Scientist: How does an antibody grip a surface that mixes exposed aromatic rings with acidic loops? The rings call for nonpolar contact, while polar groups need partners if they give up their water. The target is choline-binding protein A from Lachnospiraceae, possibly a single domain of it: MFAVVPAFASPEHAKTGNFSWVTTNNSWVAYNEQGGLATGWIKYHDNIYYLNKSGVMKTGWIKEDNNWYYLKEDSGELITNQWVDNYYLDATGKMAKIR

The binder starts as this antibody Fv: VH: QVQLQQSGTELVMPGASVKMSCKASGYTFKIGQIHWVKQRPGQGLEWIGSIFPVIGLTSHNEKFKGKATLTVDESSSTAYMQLSSLTSEDSAVYFCSRSYGPRSGMDYWGQGTSVTVSS VL: DIVLTQSPAILSVSPGERVSFSCRASQNIISLLHWYQQRTNESPRLIIKYASTLESGIPSRFSGSGSGTDFTLSINSVESEDIADYYCQQSYSLPLTFGGGTKLELK

Folding the sequences together gives this model.
């Protein structure tokens, strides 16, 4: 039985769990331990990921709750405390500076 | 201490089937992905297919559809591959391997199961 | 299917030399390229993931670089235990594919 896991609004409140990752057509989704499809911010092995409303892992720039975040193009992991192009991502992953 | 223990060497006749096993330990079986990889003697690696134990989903290299059948037994943390209608082209070592996370590499491998198809 | 072309087929080197292995993808795969070492009569072992990340427990003399279509595995000072076949593998799309391999041998 699948249950929809509630989305968390920001990376600081990402749902931590032992997620099971699955792909069939180059899209990745994650199942929680109850077999439900995860959405929103999740934390897996000390890394944070974002899954859209359909459960698909996002990469690149995303905008959530009036903040910009960057997810690595290859792994999907949230970037923190570093520059991506001309934009700085702070310790919580929020874009905070432009240069 | 992640370990994938594969079943032993198989000597089989053409036309027969063989079913080999890959027993996982040292991690929660359902959250990893299990892959099967073929290696003919002196040759490279070829992906056969994968199974995602959490939901039992399989994906196959088109070349191996109808040849290989992938299953799991969650209660024993064991993945299985059955090869059917064996020919000499199926003589190879077959590895199972695990991936752990999205788009990841195969971080743990079994020791391989050798299959020899003889007349 | 994404084809990975490894070159050369054989590398012959003396101990202590630097070597580089080439893997070229038939299309852009970003950094979704992994490297494996396989010693004679052994299973493959993951050494580099995501093109450049060293796997835990692998000696620091190994490194990886590249993105897009051209990838390189390097050993900065070859040791006798590094004698093996080396394979690249992409995780960008199904089917998962491996390169044809490069054999490293000592002169």

Colleague: Nothing here is measured; the structures and all effects on binding are computed. H: and L: mark the antibody's heavy and light chains, numbered sequentially along each, and unprefixed residues belong to the target. Each trial modifies the template, the best design so far.

Scientist: What is the verdict on H:R103F, in CDR-H3?

Colleague: Severely detrimental, by prediction. The arginine lies against W28 and hydrogen-bonds to the backbone of E73 and D74. Phenylalanine cannot make those bonds, which may be why the variant has no reliable placement on the target.

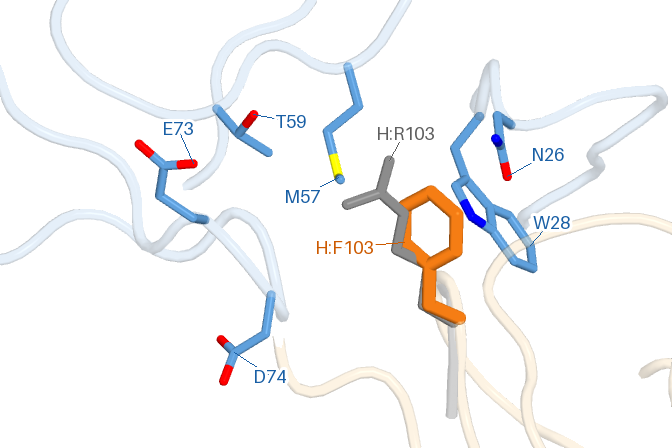
H:R103F near W28, E73 and D74, with the old side chain gray, the new one orange and target residues blue. Each close-up shows one of several predicted models, with close polar atoms joined by dashes; the discussion ignores those that don't recur across predictions.

Scientist: Assume H:P102T is introduced next door. Is binding predicted to drop?

Colleague: Yes, steeply. The proline nestles among W21, W28, Y49 and M57, and with threonine the binding mode becomes uncertain. Proline probably both stiffens the loop and offers these rings a compact nonpolar face.

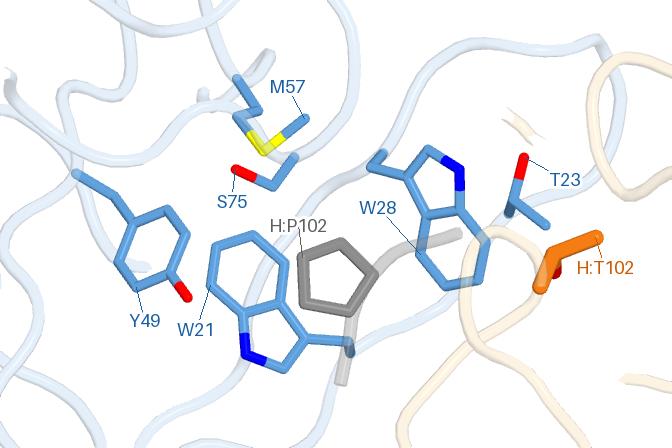
H:P102T laid onto the template's pose, near W21, W28, Y49 and M57.

Scientist: Is H:F52Y with H:V54I, in CDR-H2, an upgrade or a downgrade?

Colleague: A predicted upgrade, and the new template. The tyrosine keeps the contact with V22 and adds W21, while isoleucine covers S20 and Y31 as valine does. Backbone hydrogen bonds also appear from H:G32 to S20 and H:Y100 to Y44. Slightly larger side chains may fit more snugly, though neither replacement can be credited alone.

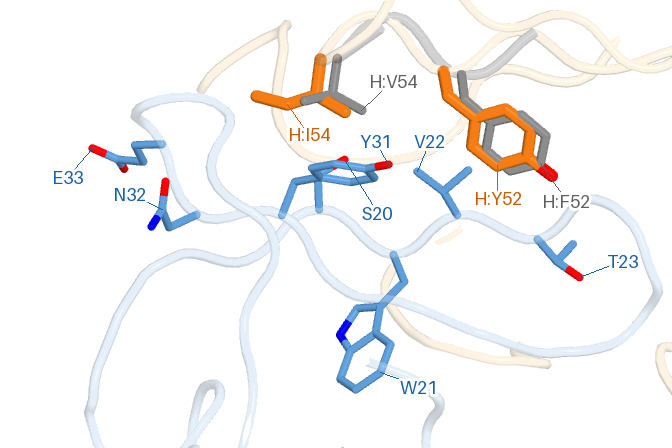
H:F52Y and H:V54I near S20, W21, V22 and Y31.

Scientist: After H:Y100L, in CDR-H3, does binding go down?

Colleague: No, it is predicted to go up, so the leucine joins the template. The tyrosine rests on Y44 and H45 and bonds to Y44 through its backbone, whereas leucine only grazes them. Elsewhere, H:K30 settles against E33, and H:I31 takes over the S20 backbone bond from H:G32. The local contacts do not explain the gain.

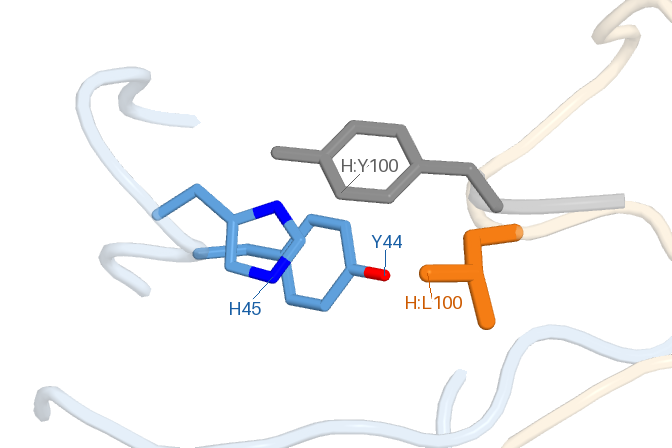
H:Y100L beside Y44 and H45.

Scientist: Is H:P102F with L:I30K an upgrade?

Colleague: No, a large predicted downgrade, with no dependable docking. The template has proline in the aromatic cluster and L:I30, in CDR-L1, against E73. Lysine might suit that acid, and phenylalanine might crowd the cluster, but their effects cannot be separated.

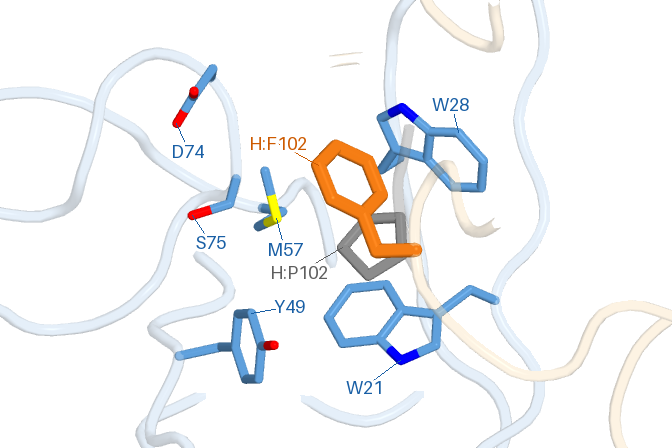
H:P102F near W21, W28, Y49 and M57.

Scientist: Does H:I31D with H:Q33E, in CDR-H1, tend to improve or spoil binding?

Colleague: It spoils it badly in the predictions. H:I31 contacts N18 and S20, with a backbone bond to S20, and H:Q33 leans on W28. The variant finds no convincing position, perhaps because two carboxylates are costly to strip of water here.

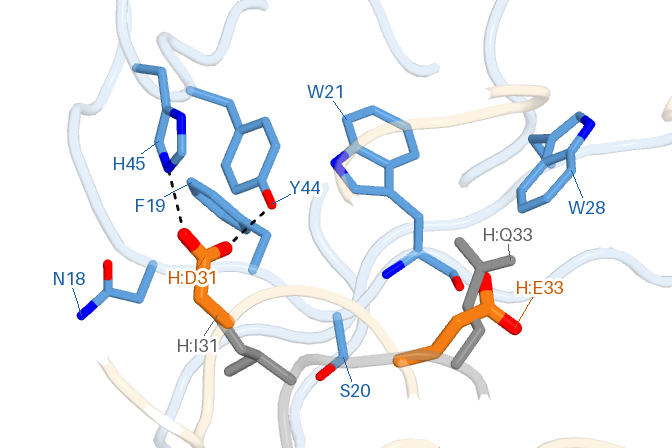
H:I31D and H:Q33E near N18, F19, S20 and W28.

Scientist: And the verdict on H:I54L?

Colleague: Computed to be neutral, so isoleucine stays. Leucine retains S20 and E33 but loses Y31, and the H:I31 backbone bond disappears. In possible compensation, H:Y52 contacts W21 and bonds to the T23 backbone, while H:I55 reaches V22.

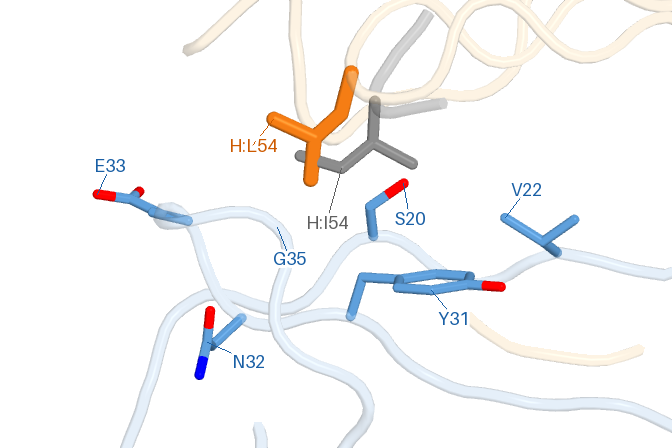
H:I54L near S20, Y31 and E33.

Scientist: Suppose L:Y92F goes into CDR-L3. Is binding predicted to drop?

Colleague: No, it is predicted to stay about level, and the template is unchanged. Tyrosine merely brushes N26, and phenylalanine makes no lasting contact, so the hydroxyl seems to contribute little.

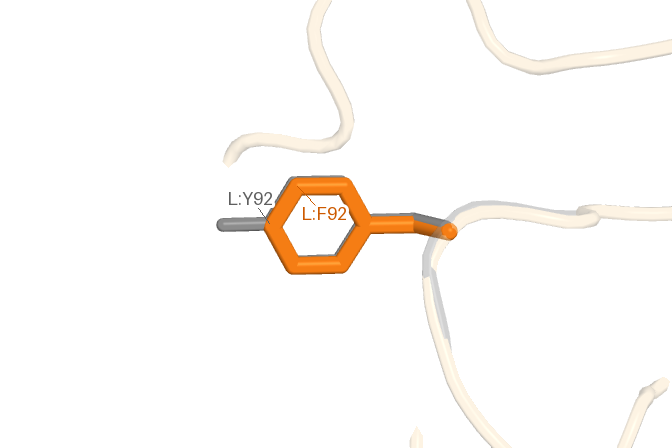
L:Y92F, with no target residue close enough to be drawn.

Scientist: Is H:G101D with L:L32V an upgrade or a downgrade?

Colleague: An upgrade in the predictions, and both carry forward. The aspartate in CDR-H3, like glycine, only skims W21, W28 and Y44, now also H45. The valine in CDR-L1 keeps leucine's contact with D74. H:L100 gains a backbone bond to Y44, while H:R103 loses contact with M57. Replacing flexible glycine might steady the loop, but either replacement could be responsible.

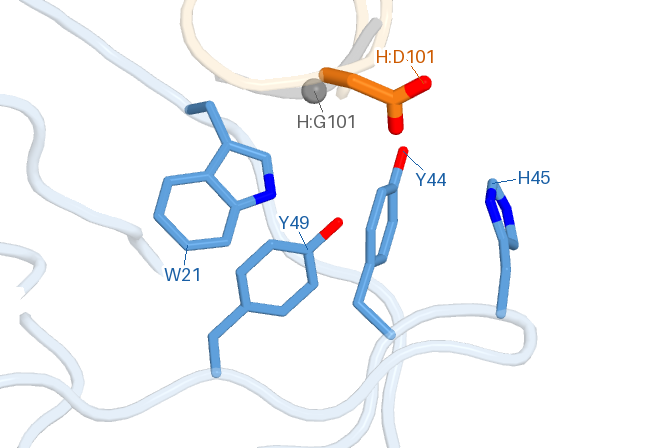
H:G101D near W21, Y44, H45 and Y49.

Scientist: With H:L57Y and H:L100I together, does binding go down?

Colleague: No, predicted binding holds roughly level, and neither is kept. Position H:57, in CDR-H2, rests on T24 either way, and H:100 keeps its backbone bond to Y44. The S20 bond shifts from H:I31 to H:G32, and H:I55 picks up V22. The new side chains apparently do much the same work as the old.

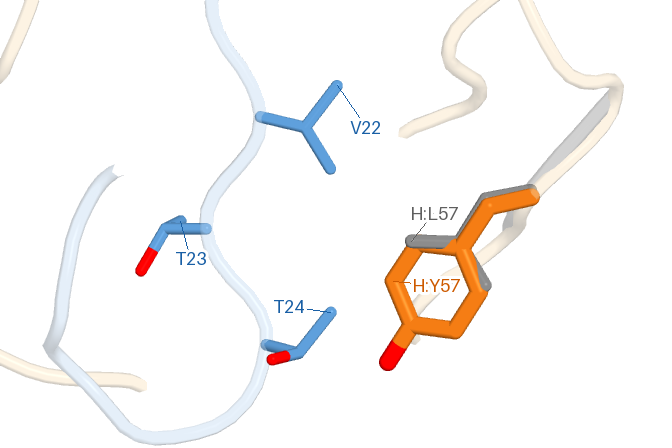
H:L57Y near V22, T23 and T24.

Scientist: Is H:Q33R with L:V32K an upgrade?

Colleague: No, a major predicted downgrade. The lysine keeps valine's D74 contact and bonds to N26, but arginine abandons glutamine's place on W28 and scarcely reaches T23. H:K30 loses its bond to E33, and H:I31 loses its N18 contact and S20 bond. New contacts from H:Y52 to T23 and H:D101 to W21 and Y44 do not appear to offset this loosening of CDR-H1.

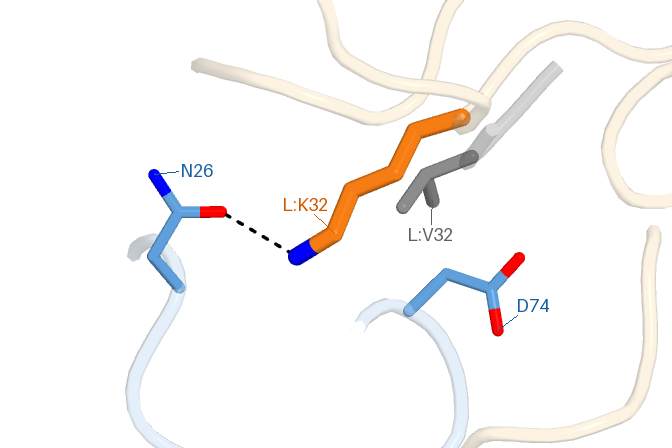
L:V32K near N26 and D74.

Scientist: Does H:Q33E alone tend to improve or spoil binding?

Colleague: It is predicted to spoil it. Glutamine lies on W28, whereas glutamate holds no stable contact. The H:L100 bond to Y44 and the L:S31 contact with D74 also go, although H:Y52 gains W21 and T23 and the S20 bond passes to H:G32. With shape nearly unchanged, charge is the likely cause: a neutral amide suits a tryptophan face better.

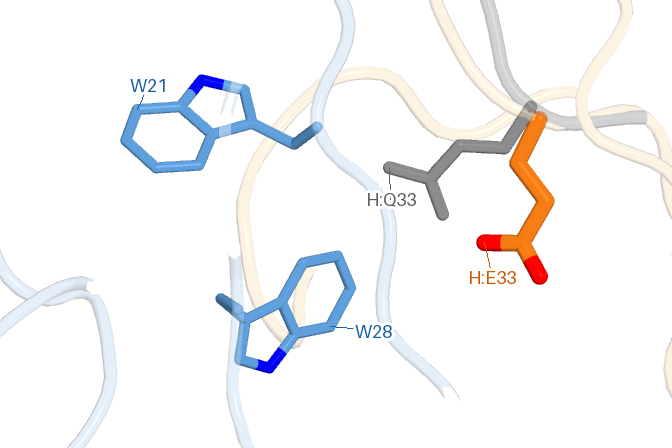
H:Q33E near W21 and W28.

Scientist: What is the verdict on H:D101F?

Colleague: Beneficial, as modelled, and it becomes the template. Where aspartate only skims the surrounding rings, phenylalanine sits firmly against Y44 and H45. H:I55 also gains V22, and the S20 bond moves from H:I31 to H:G32. An aromatic side chain plausibly buries surface that glycine and aspartate leave uncovered.

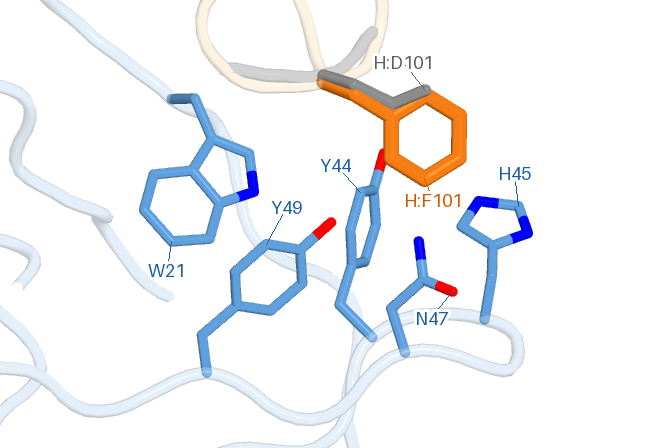
H:D101F near W21, Y44, H45 and Y49.

Scientist: Assume H:P102Y is introduced. Is binding predicted to drop?

Colleague: Yes, sharply. Proline's contacts with W21, W28, Y49 and M57 give way to an unresolved binding mode. Since small threonine also fares badly, bulk is unlikely to be the whole explanation; proline's shape and backbone constraint probably matter.

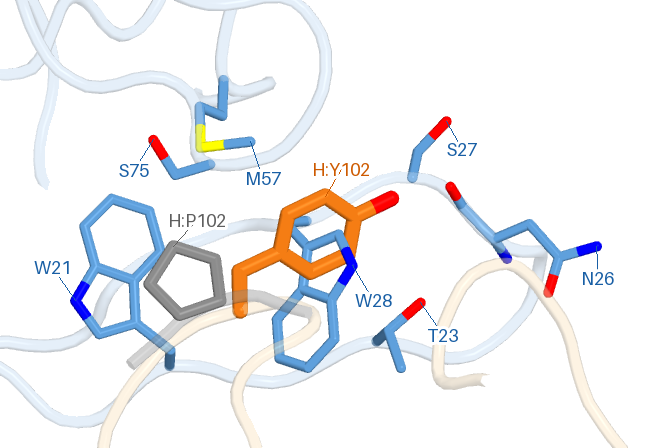
H:P102Y laid onto the template's pose, near W21, W28 and M57.

Scientist: Is H:Q33R with H:P102V an upgrade or a downgrade?

Colleague: A large computed downgrade, without a trustworthy placement. Both original residues touch W28, and proline also meets the rest of the cluster. Valine is small and nonpolar, but its accompanying arginine prevents a clean reading.

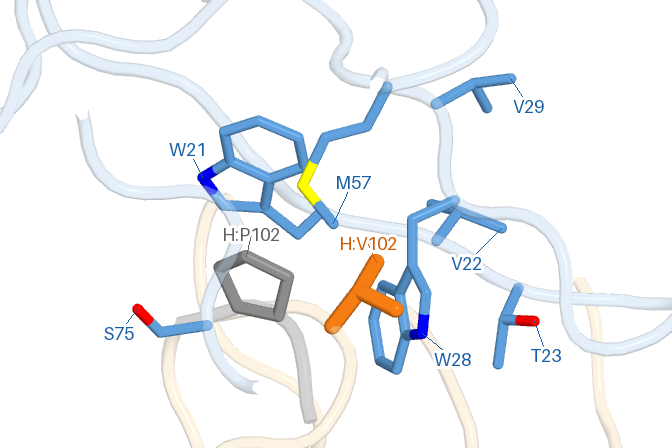
H:P102V laid onto the template's pose, near W21, W28 and M57.

Scientist: After H:P102Y with L:Y50N, does binding go down?

Colleague: Yes, far down in the predictions, with the docking again uncertain. Besides the proline, this removes a CDR-L2 ring that covers D74 and S75. H:P102Y alone is already very damaging, so little can be inferred about the asparagine.

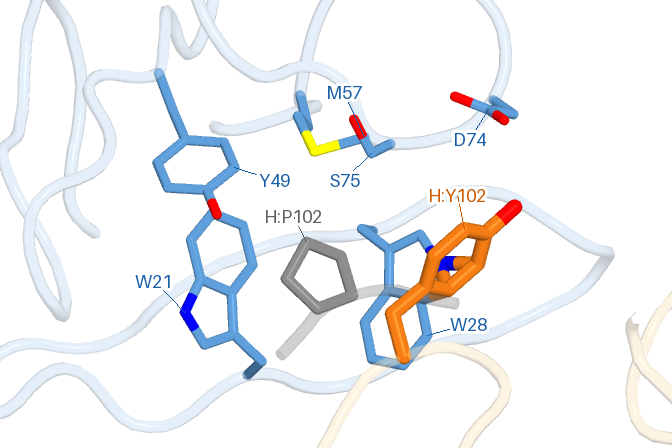
H:P102Y near W21, W28, Y49 and M57.

Scientist: Which design is best overall?

Colleague: The template carrying H:F52Y, H:V54I, H:Y100L, H:G101F and L:L32V. It has a confidently modelled interface and is predicted to bind far better than the start: VH: QVQLQQSGTELVMPGASVKMSCKASGYTFKIGQIHWVKQRPGQGLEWIGSIYPIIGLTSHNEKFKGKATLTVDESSSTAYMQLSSLTSEDSAVYFCSRSLFPRSGMDYWGQGTSVTVSS VL: DIVLTQSPAILSVSPGERVSFSCRASQNIISVLHWYQQRTNESPRLIIKYASTLESGIPSRFSGSGSGTDFTLSINSVESEDIADYYCQQSYSLPLTFGGGTKLELK

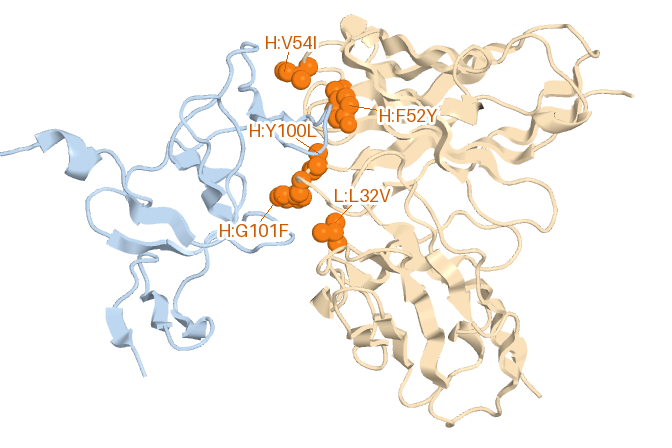
The final complex, target pale blue and binder pale orange, with side chains that differ from the start as orange spheres.

Scientist: So what does this target want from a binder?

Colleague: The predictions favor a CDR-H3 with an aromatic ring at H:101 against Y44 and H45, proline at H:102 among W21, W28, Y49 and M57, and arginine at H:103 lying on W28 and bonding to the E73 backbone. An aliphatic residue suits H:100, whose backbone bonds to Y44.

Around that core, they favor neutral glutamine at H:33 on W28, CDR-H1 backbone bonds to S20, and tyrosine at H:52 with aliphatic H:54 and H:55 over V22 and Y31. The light chain covers E73 to S75 through L:I30, L:S31, L:V32 and L:Y50, while L:92 appears peripheral.

They disfavor replacing the proline, exchanging the arginine for phenylalanine, and putting charge at H:33, where the evidence is direct for glutamate and comes only from paired replacements for arginine.